# A helical minibinder on a DUF488 domain protein

The binder covered a patch where two helices of the target lay side by side, with exposed valine, alanine and leucine side chains bordered by aspartates. The target was a DUF488 domain-containing protein from an unclassified Methylobacterium. Every structure and binding effect described here was computed, and none was measured.

Target sequence: MTIKTGYWGLKLGPDHIAIGVSRGVPRWLKAVPPRLPETFPGAWFQTARTEEYRARYAQILGRLDPVDIVARIDQLAQGRIPVLTCYERPNAGQWCHRSFLSCWLCLHLGLVVEEYGLEGQGFAASHPLLPAEYRVPLGSPSPAATVVCTRRGIPLGNPQNDRPDYE

Starting binder, 82 residues: DARKMAVLGRFREDYVRLVREIRRLAPRVSPEERARAEELLARFKRAYRRLMHSESPEAIERNIAALERAREELERYLRSLQ

Predicted starting complex, target first:
Amino acid sequence: MTIKTGYWGLKLGPDHIAIGVSRGVPRWLKAVPPRLPETFPGAWFQTARTEEYRARYAQILGRLDPVDIVARIDQLAQGRIPVLTCYERPNAGQWCHRSFLSCWLCLHLGLVVEEYGLEGQGFAASHPLLPAEYRVPLGSPSPAATVVCTRRGIPLGNPQNDRPDYE
Amino acid sequence: DARKMAVLGRFREDYVRLVREIRRLAPRVSPEERARAEELLARFKRAYRRLMHSESPEAIERNIAALERAREELERYLRSLQ
């Protein structure tokens, strides 16, 4: 299964479908898009700094089962390639939870979830919310990512597991 | 463990496929048959979680076998509904 990330301004090909992971959708959309509310950030998303954002979004993901999320995405996509879509454009200087969601799917399921139009360019690996040990080229096995998940034995989304050594 | 991680990867593909199959069958089966299929799917997912949390080589091997049995039981039941 192929899953991508993207933003609402993209002109998607006919084999792709936008699935909203943002709390809202653009007013200019002609139809209500399929949405994945389980992955929305909380109300804090506009005010949280990077560390708080990561910790709070990790708590949301910690309540989810990755395989159920992928099954839900597959259902919403109805045979097209799902594009998990929010507002932030690449290189806009603001960071978006869709990159963390991409990392979460990669770490738990081995899925390579790339940004639409930037495939092979490592968008998720360049996002500042992505832990450094997971910024290797997508599509390569990552022993560090495997060791981190196996060693902790808990769902991704525990903020203590994602913090660097600082307070 | 590379063997454990490979089996967990295959689980994802099987789980999505089996969810699709249950969804496809749902309009054509009784509520009792739907509930049984969903229970067997839940057992398959519980076996996956048990394997995910397994650390010793003995537990890993035992739980790989349990996962495969749970998948086979669900697949057999769904075929009987065709």

The binder's first helix ran across the target's Val67, Ala71, Asp74 and Leu109, while its second met Asp65, Val67 and Asp68. A script chose the swaps, always in the binder, and each design was built on the best one so far, which I call the template.

## The face over the target's Val67 and Leu109

The first design carried p.Tyr48Val, and the predicted result was a large loss relative to the template. Tyr48, in helix 2, had rested on the target's Val67, and with valine the model could not place the binder reliably. A short, branched side chain probably could not bridge the same gap.

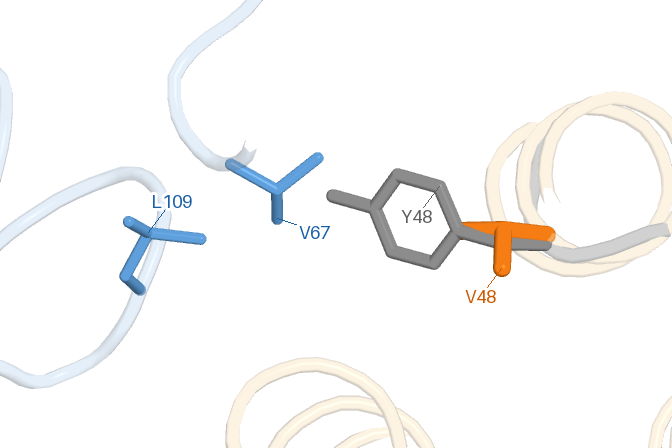
The p.Tyr48Val swap overlaid on the earlier pose near target Val67 and Leu109, with the old side chain gray, the new one orange and target residues blue. In every panel, a dashed line is a polar contact in that particular model; some don't hold up in repeat predictions, and the text doesn't count them.

Together, p.Met5Tyr, p.Val16Glu and p.Lys45His appeared to impair predicted binding severely, leaving no dependable pose. Met5 had made no lasting contact, but Val16 had lain against the target's Ala71 and Asp74, and Lys45 had formed salt bridges with its Asp65 and Asp68. Adding an acid and removing a positive charge could each suit this acidic surface poorly, though the effects were not separated.

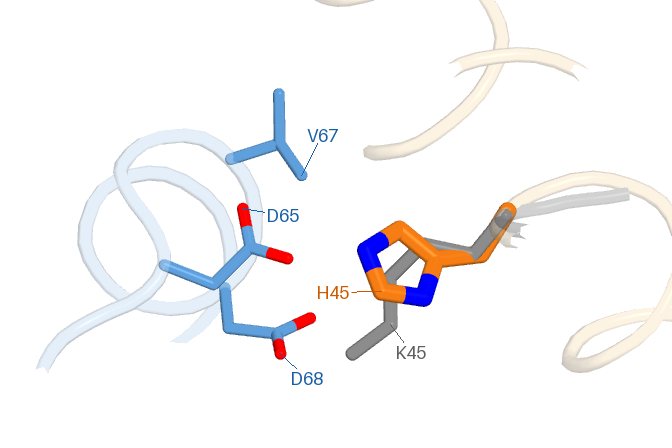
The p.Lys45His swap overlaid on the earlier pose, with target Asp65, Val67 and Asp68.

With p.Gly9Ala, p.Arg12Leu and p.Arg49Tyr, the template was predicted to be outperformed by a wide margin. Leu12 gave up arginine's hydrogen bond to the backbone of target Leu109, but kept the packing on Leu109 and Leu111 and added Val70. Tyr49 traded a salt bridge with target Asp65 for hydrogen bonds to that residue and the Val67 backbone, and packed against both. The binder shifted, bringing Tyr48 onto target Leu109, while position 9 stayed out of contact.

Better burial of nonpolar surface was a plausible cause, although no single swap could be credited. All three entered the template.

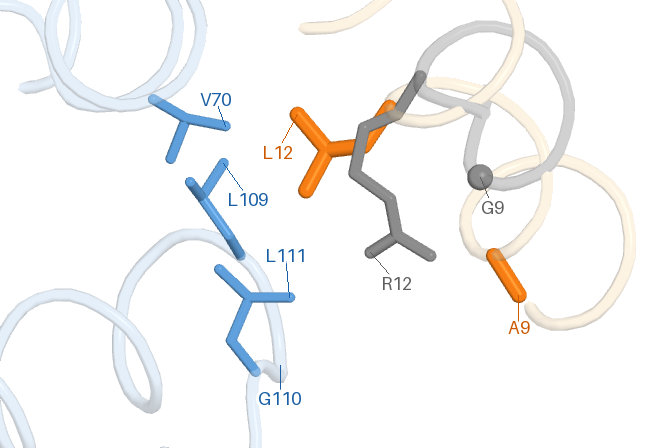
The p.Arg12Leu and p.Gly9Ala swaps, with target Val70, Leu109, Gly110 and Leu111.

## The middle of helix 1 and its neighbors on helix 2

The computed outcome for p.Val16Arg, set against the new template, was a large loss. Valine had sat on the target's Asp74, and arginine formed a salt bridge there and reached the target's Met1 as the pose moved. The contacts alone did not explain the drop, but the long side chain may have been awkward in a close-fitting spot.

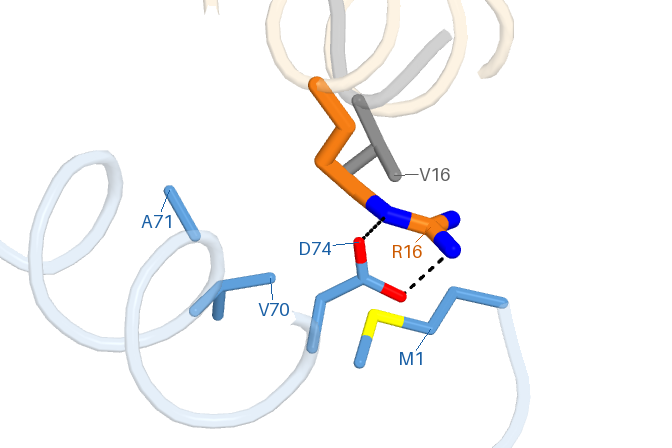
The p.Val16Arg swap, with target Met1, Val70, Ala71 and Asp74.

Combining p.Tyr15Phe, p.Tyr48Lys and p.Ala59Ile gave a predicted loss. Phe15 still covered the target's Val67 and Ala71 but lacked the hydroxyl that had bonded to Asp68. Lys48 only grazed the target, where tyrosine had packed on Val67 and Leu109 and bonded to the His108 backbone. Position 59, in helix 3, made no steady contact either way, so the two tyrosine swaps were the likelier causes.

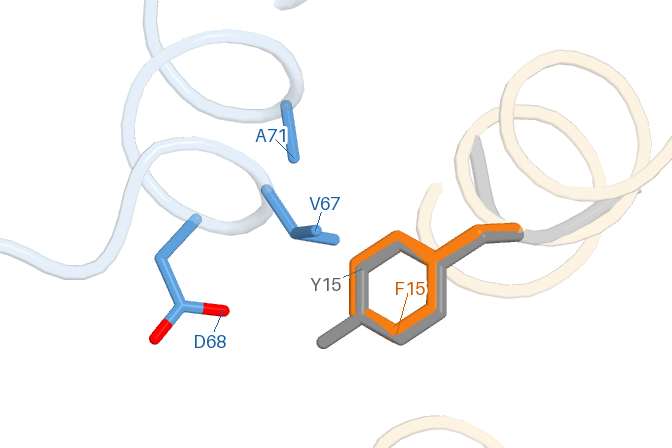
The p.Tyr15Phe swap, with the old binder overlaid on the new pose beside target Val67, Asp68 and Ala71.

On its own, p.Phe11Trp appeared to weaken predicted binding sharply. Both rings packed on the target's Val67, so no lost contact accounted for this. The pose did move, suggesting that the larger indole did not fit the space phenylalanine had filled.

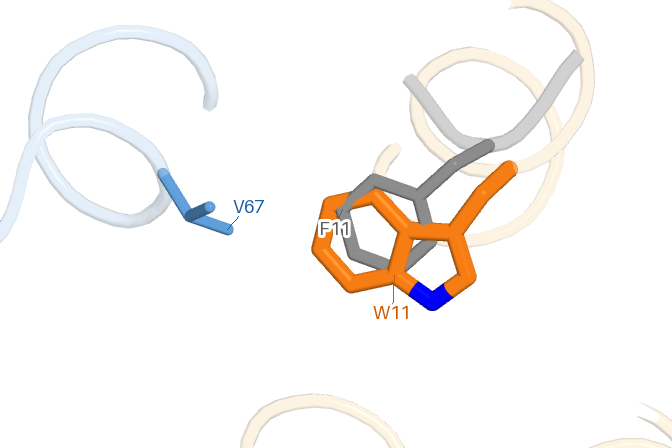
The p.Phe11Trp swap beside target Val67.

Against p.Tyr48Asp, p.Tyr49Asp and p.Ala59Pro, the template was expected to remain much the better binder. Neither aspartate kept a steady contact, so both tyrosines' packing and hydrogen bonds disappeared. In the shifted pose Lys45 left the target's Val67, while Val16 picked up its Ala71. The new acids may have been repelled by target Asp65, and Pro59, though out of contact, could have disturbed helix 3.

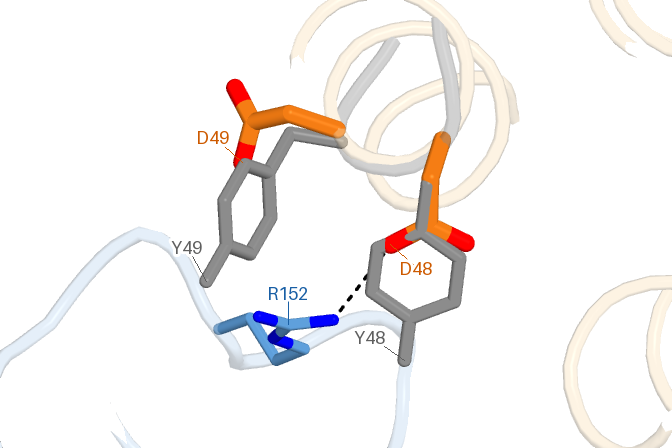
The p.Tyr49Asp and p.Tyr48Asp swaps, with the old binder overlaid on the new pose and target Arg152 drawn.

## The helix end at target His108, and sites around the binder

For p.Met52Arg, the modelled binding outcome was a gain. Methionine, late in helix 2, had only brushed the target's His108. Arginine packed along His108 and Leu109 and donated hydrogen bonds to the backbone of Leu107 and His108, with some movement of the binder. Carbonyls at the end of a helix often lack partners, which probably made a long, positive donor a good match. Arg52 joined the template.

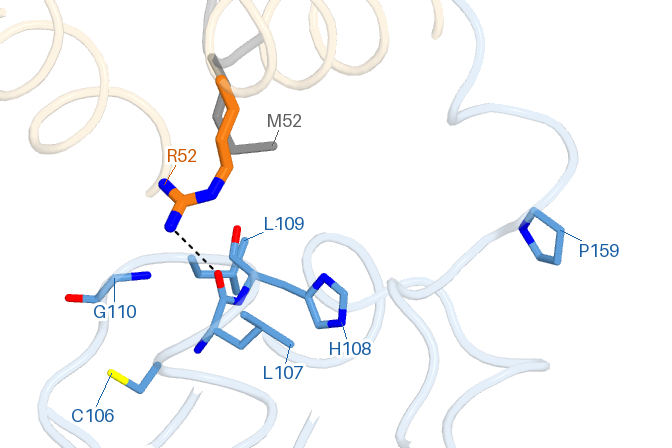
The p.Met52Arg swap, with target Cys106 through Gly110 and Pro159.

The design with p.Leu12Phe, p.Glu13Met and p.Arg52Thr showed a large predicted loss and had no trustworthy pose. Leu12 had nestled against the target's Val70, Leu109 and Leu111, where phenylalanine may have been too bulky. Threonine was probably too short for the backbone bonds Arg52 had made, while Glu13 had only skimmed target Met1. The blame could not be divided.

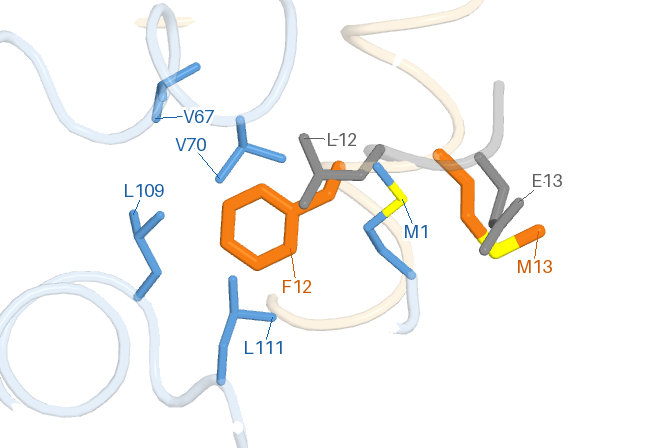
The p.Leu12Phe and p.Glu13Met swaps, with target Met1, Val67, Val70, Leu109 and Leu111.

The swap p.Ala35Glu appeared to have little effect on predicted binding. The pose moved, but neither residue at this helix 2 site engaged the target, which fitted the neutral result. The template kept alanine.

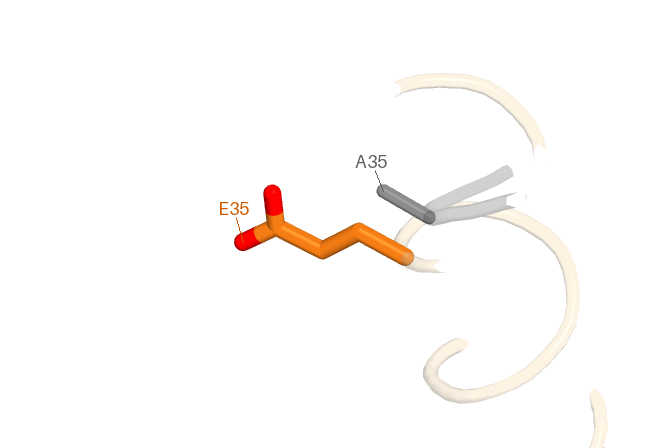
The p.Ala35Glu swap, with no target residue near enough to be drawn.

With p.Arg23Lys, p.Arg50Gln and p.Arg52Lys, the template was roughly matched in the prediction, and it stayed in place. Lys23 leaned on the target's Gln75 as arginine had, and Gln50 gained a faint touch on Pro164. Lys52 held the bond to the target's His108 backbone but lost the Leu107 bond and the packing, and Tyr49 lost its bond to the Val67 backbone. A long, positive donor at 52 seemed to preserve what mattered, at least in this combination.

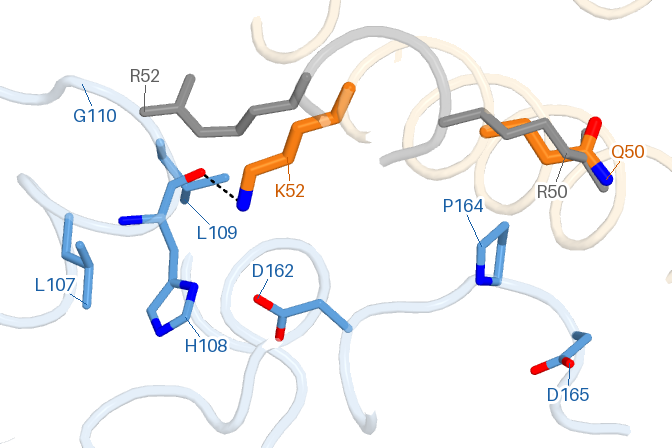
The p.Arg52Lys and p.Arg50Gln swaps, with target Leu107 through Gly110, Asp162, Pro164 and Asp165.

## The stretch from target Asp65 to Asp74

The computed binding outcome for p.Val16Pro was a gain over the template. Valine had touched the target's Met1 and Asp74, whereas proline sat on Ala71 and Asp74. Elsewhere, Leu12 lost target Val70, Tyr48 lost its bond to the His108 backbone, and Arg23 came near the like-charged Arg72, so the contacts did not readily explain the gain. Proline usually strains a helix, but its compact ring may have seated well here. It was carried forward.

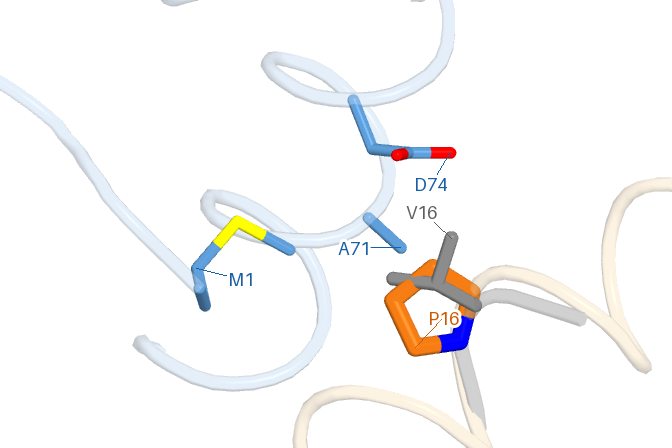
The p.Val16Pro swap, with target Met1, Ala71 and Asp74.

For p.Tyr15Asp, the prediction was a heavy loss, and no convincing pose emerged. Tyrosine had covered the target's Val67 and Ala71 and bonded to Asp68. Aspartate removed the ring and presumably set one negative charge against another.

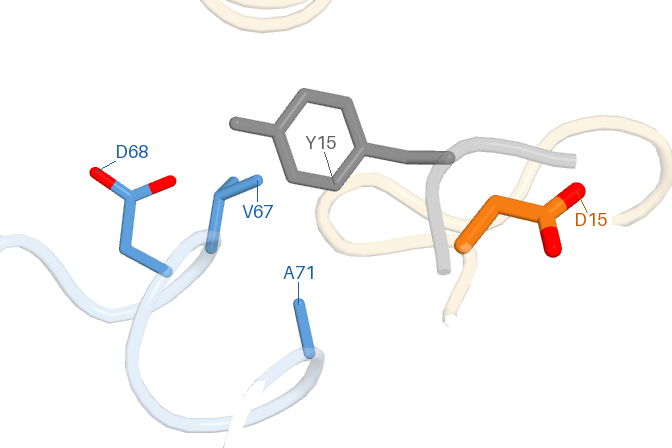
The p.Tyr15Asp swap overlaid on the earlier pose, with target Val67, Asp68 and Ala71.

The set p.Tyr49Phe, p.Arg50Gln and p.Arg62His appeared to impair modelled binding greatly. Phe49 kept the packing on target Val67 but lost both hydrogen bonds and the contact with Asp65. His62, in helix 3, dropped arginine's salt bridge to target Glu167, and Gln50 lost a slight touch on Asp165. The shift also took Arg23 away from target Arg72. Since Gln50 had been tolerated in an earlier design, the missing hydroxyl and salt bridge were the stronger suspects.

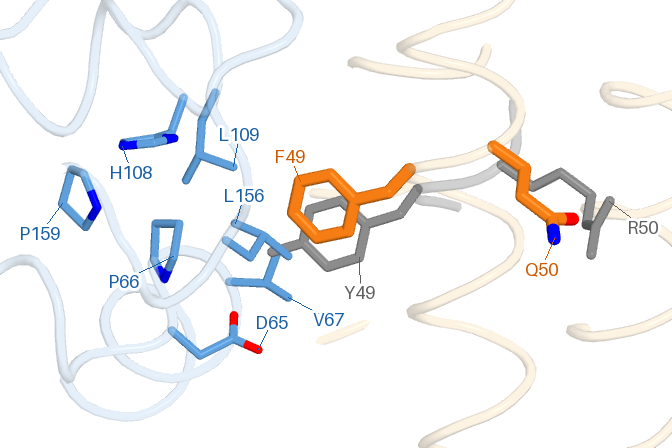
The p.Tyr49Phe and p.Arg50Gln swaps, with target Asp65, Pro66, Val67, His108, Leu109, Leu156 and Pro159.

Given p.Phe11Met, p.Tyr48Arg and p.Glu55Leu, the template was expected to bind far better than the variant, which could not be docked with confidence. Phe11 and Tyr48 had both pressed on the target's Val67, and Tyr48 on Leu109 too, while Glu55, in a loop, had hardly reached target Glu167. Replacing two rings with flexible chains probably loosened the center of the interface.

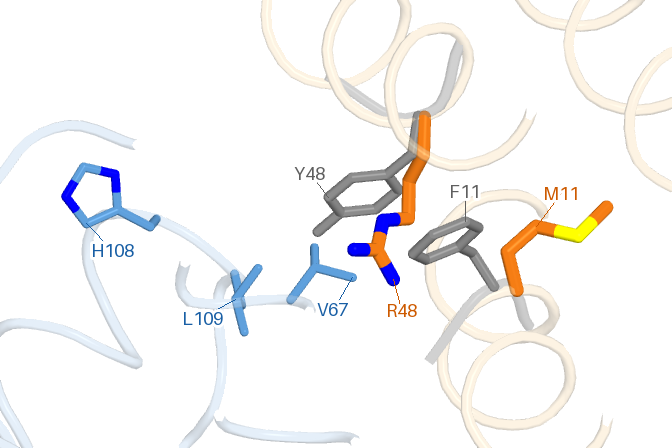
The p.Tyr48Arg and p.Phe11Met swaps overlaid on the earlier pose, with target Val67, His108 and Leu109.

The predicted outcome for p.Pro16Ile, p.Tyr49Arg and p.Arg52Glu was a large loss. Ile16 kept proline's contacts and added target Val70. Arg49 exchanged tyrosine's packing and hydrogen bonds for a salt bridge to target Asp65, but lay close to the positive Arg151. Glu52 paired with that arginine and abandoned the target's His108 and Leu109. As the binder moved, Tyr15 lost target Asp68 and Ala71, and Glu13 lost its bond to the Met1 backbone. The new salt bridges apparently did not make up for all this.

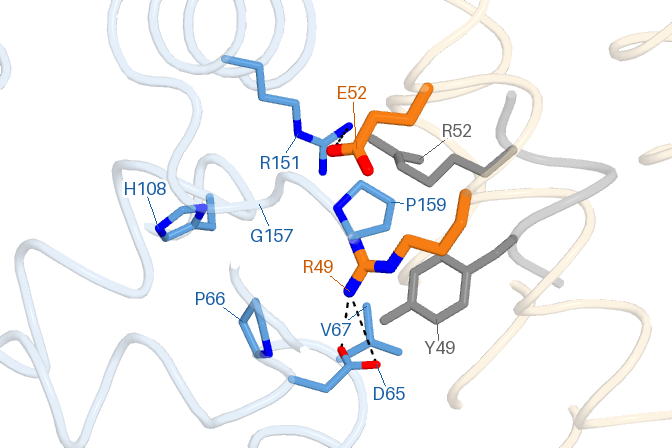
The p.Tyr49Arg and p.Arg52Glu swaps, with target Asp65, Pro66, Val67, His108, Arg151, Gly157 and Pro159.

## The whole interface

The best design carried p.Gly9Ala, p.Arg12Leu, p.Val16Pro, p.Arg49Tyr and p.Met52Arg. It was predicted to bind far better than the starting binder, with a confidently modelled interface.

Final binder: DARKMAVLARFLEDYPRLVREIRRLAPRVSPEERARAEELLARFKRAYYRLRHSESPEAIERNIAALERAREELERYLRSLQ

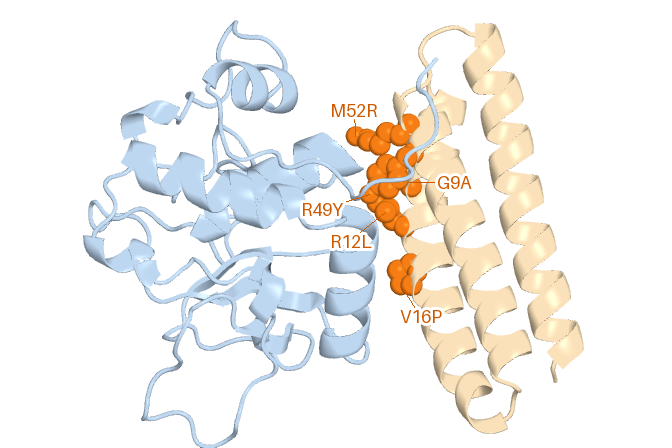
The final complex, with the target pale blue, the binder pale orange and side chains that differ from the start as orange spheres.

The predictions favored aromatic rings around the target's Val67, supplied by binder Phe11, Tyr15, Tyr48 and Tyr49, with Leu12 covering target Leu109 and Leu111. Single swaps supported the choices at 11, 15 and 48. The case for Leu12, and for the hydroxyls at 15 and 49 that bonded to target Asp68 and Asp65, rested on combined swaps.

They also favored a compact residue at binder position 16, with proline the best tried, and a long, positive donor at 52 facing the target's His108 backbone. At the edges, binder Lys45 paired with target Asp65 and Asp68, Arg20 with Asp74, and Arg62 with Glu167, though none was tested alone.

The models argued against tryptophan at binder position 11, arginine at 16, loss of the ring at 48, and acids facing the target's aspartates. A new salt bridge was no guarantee of better predicted binding on this surface.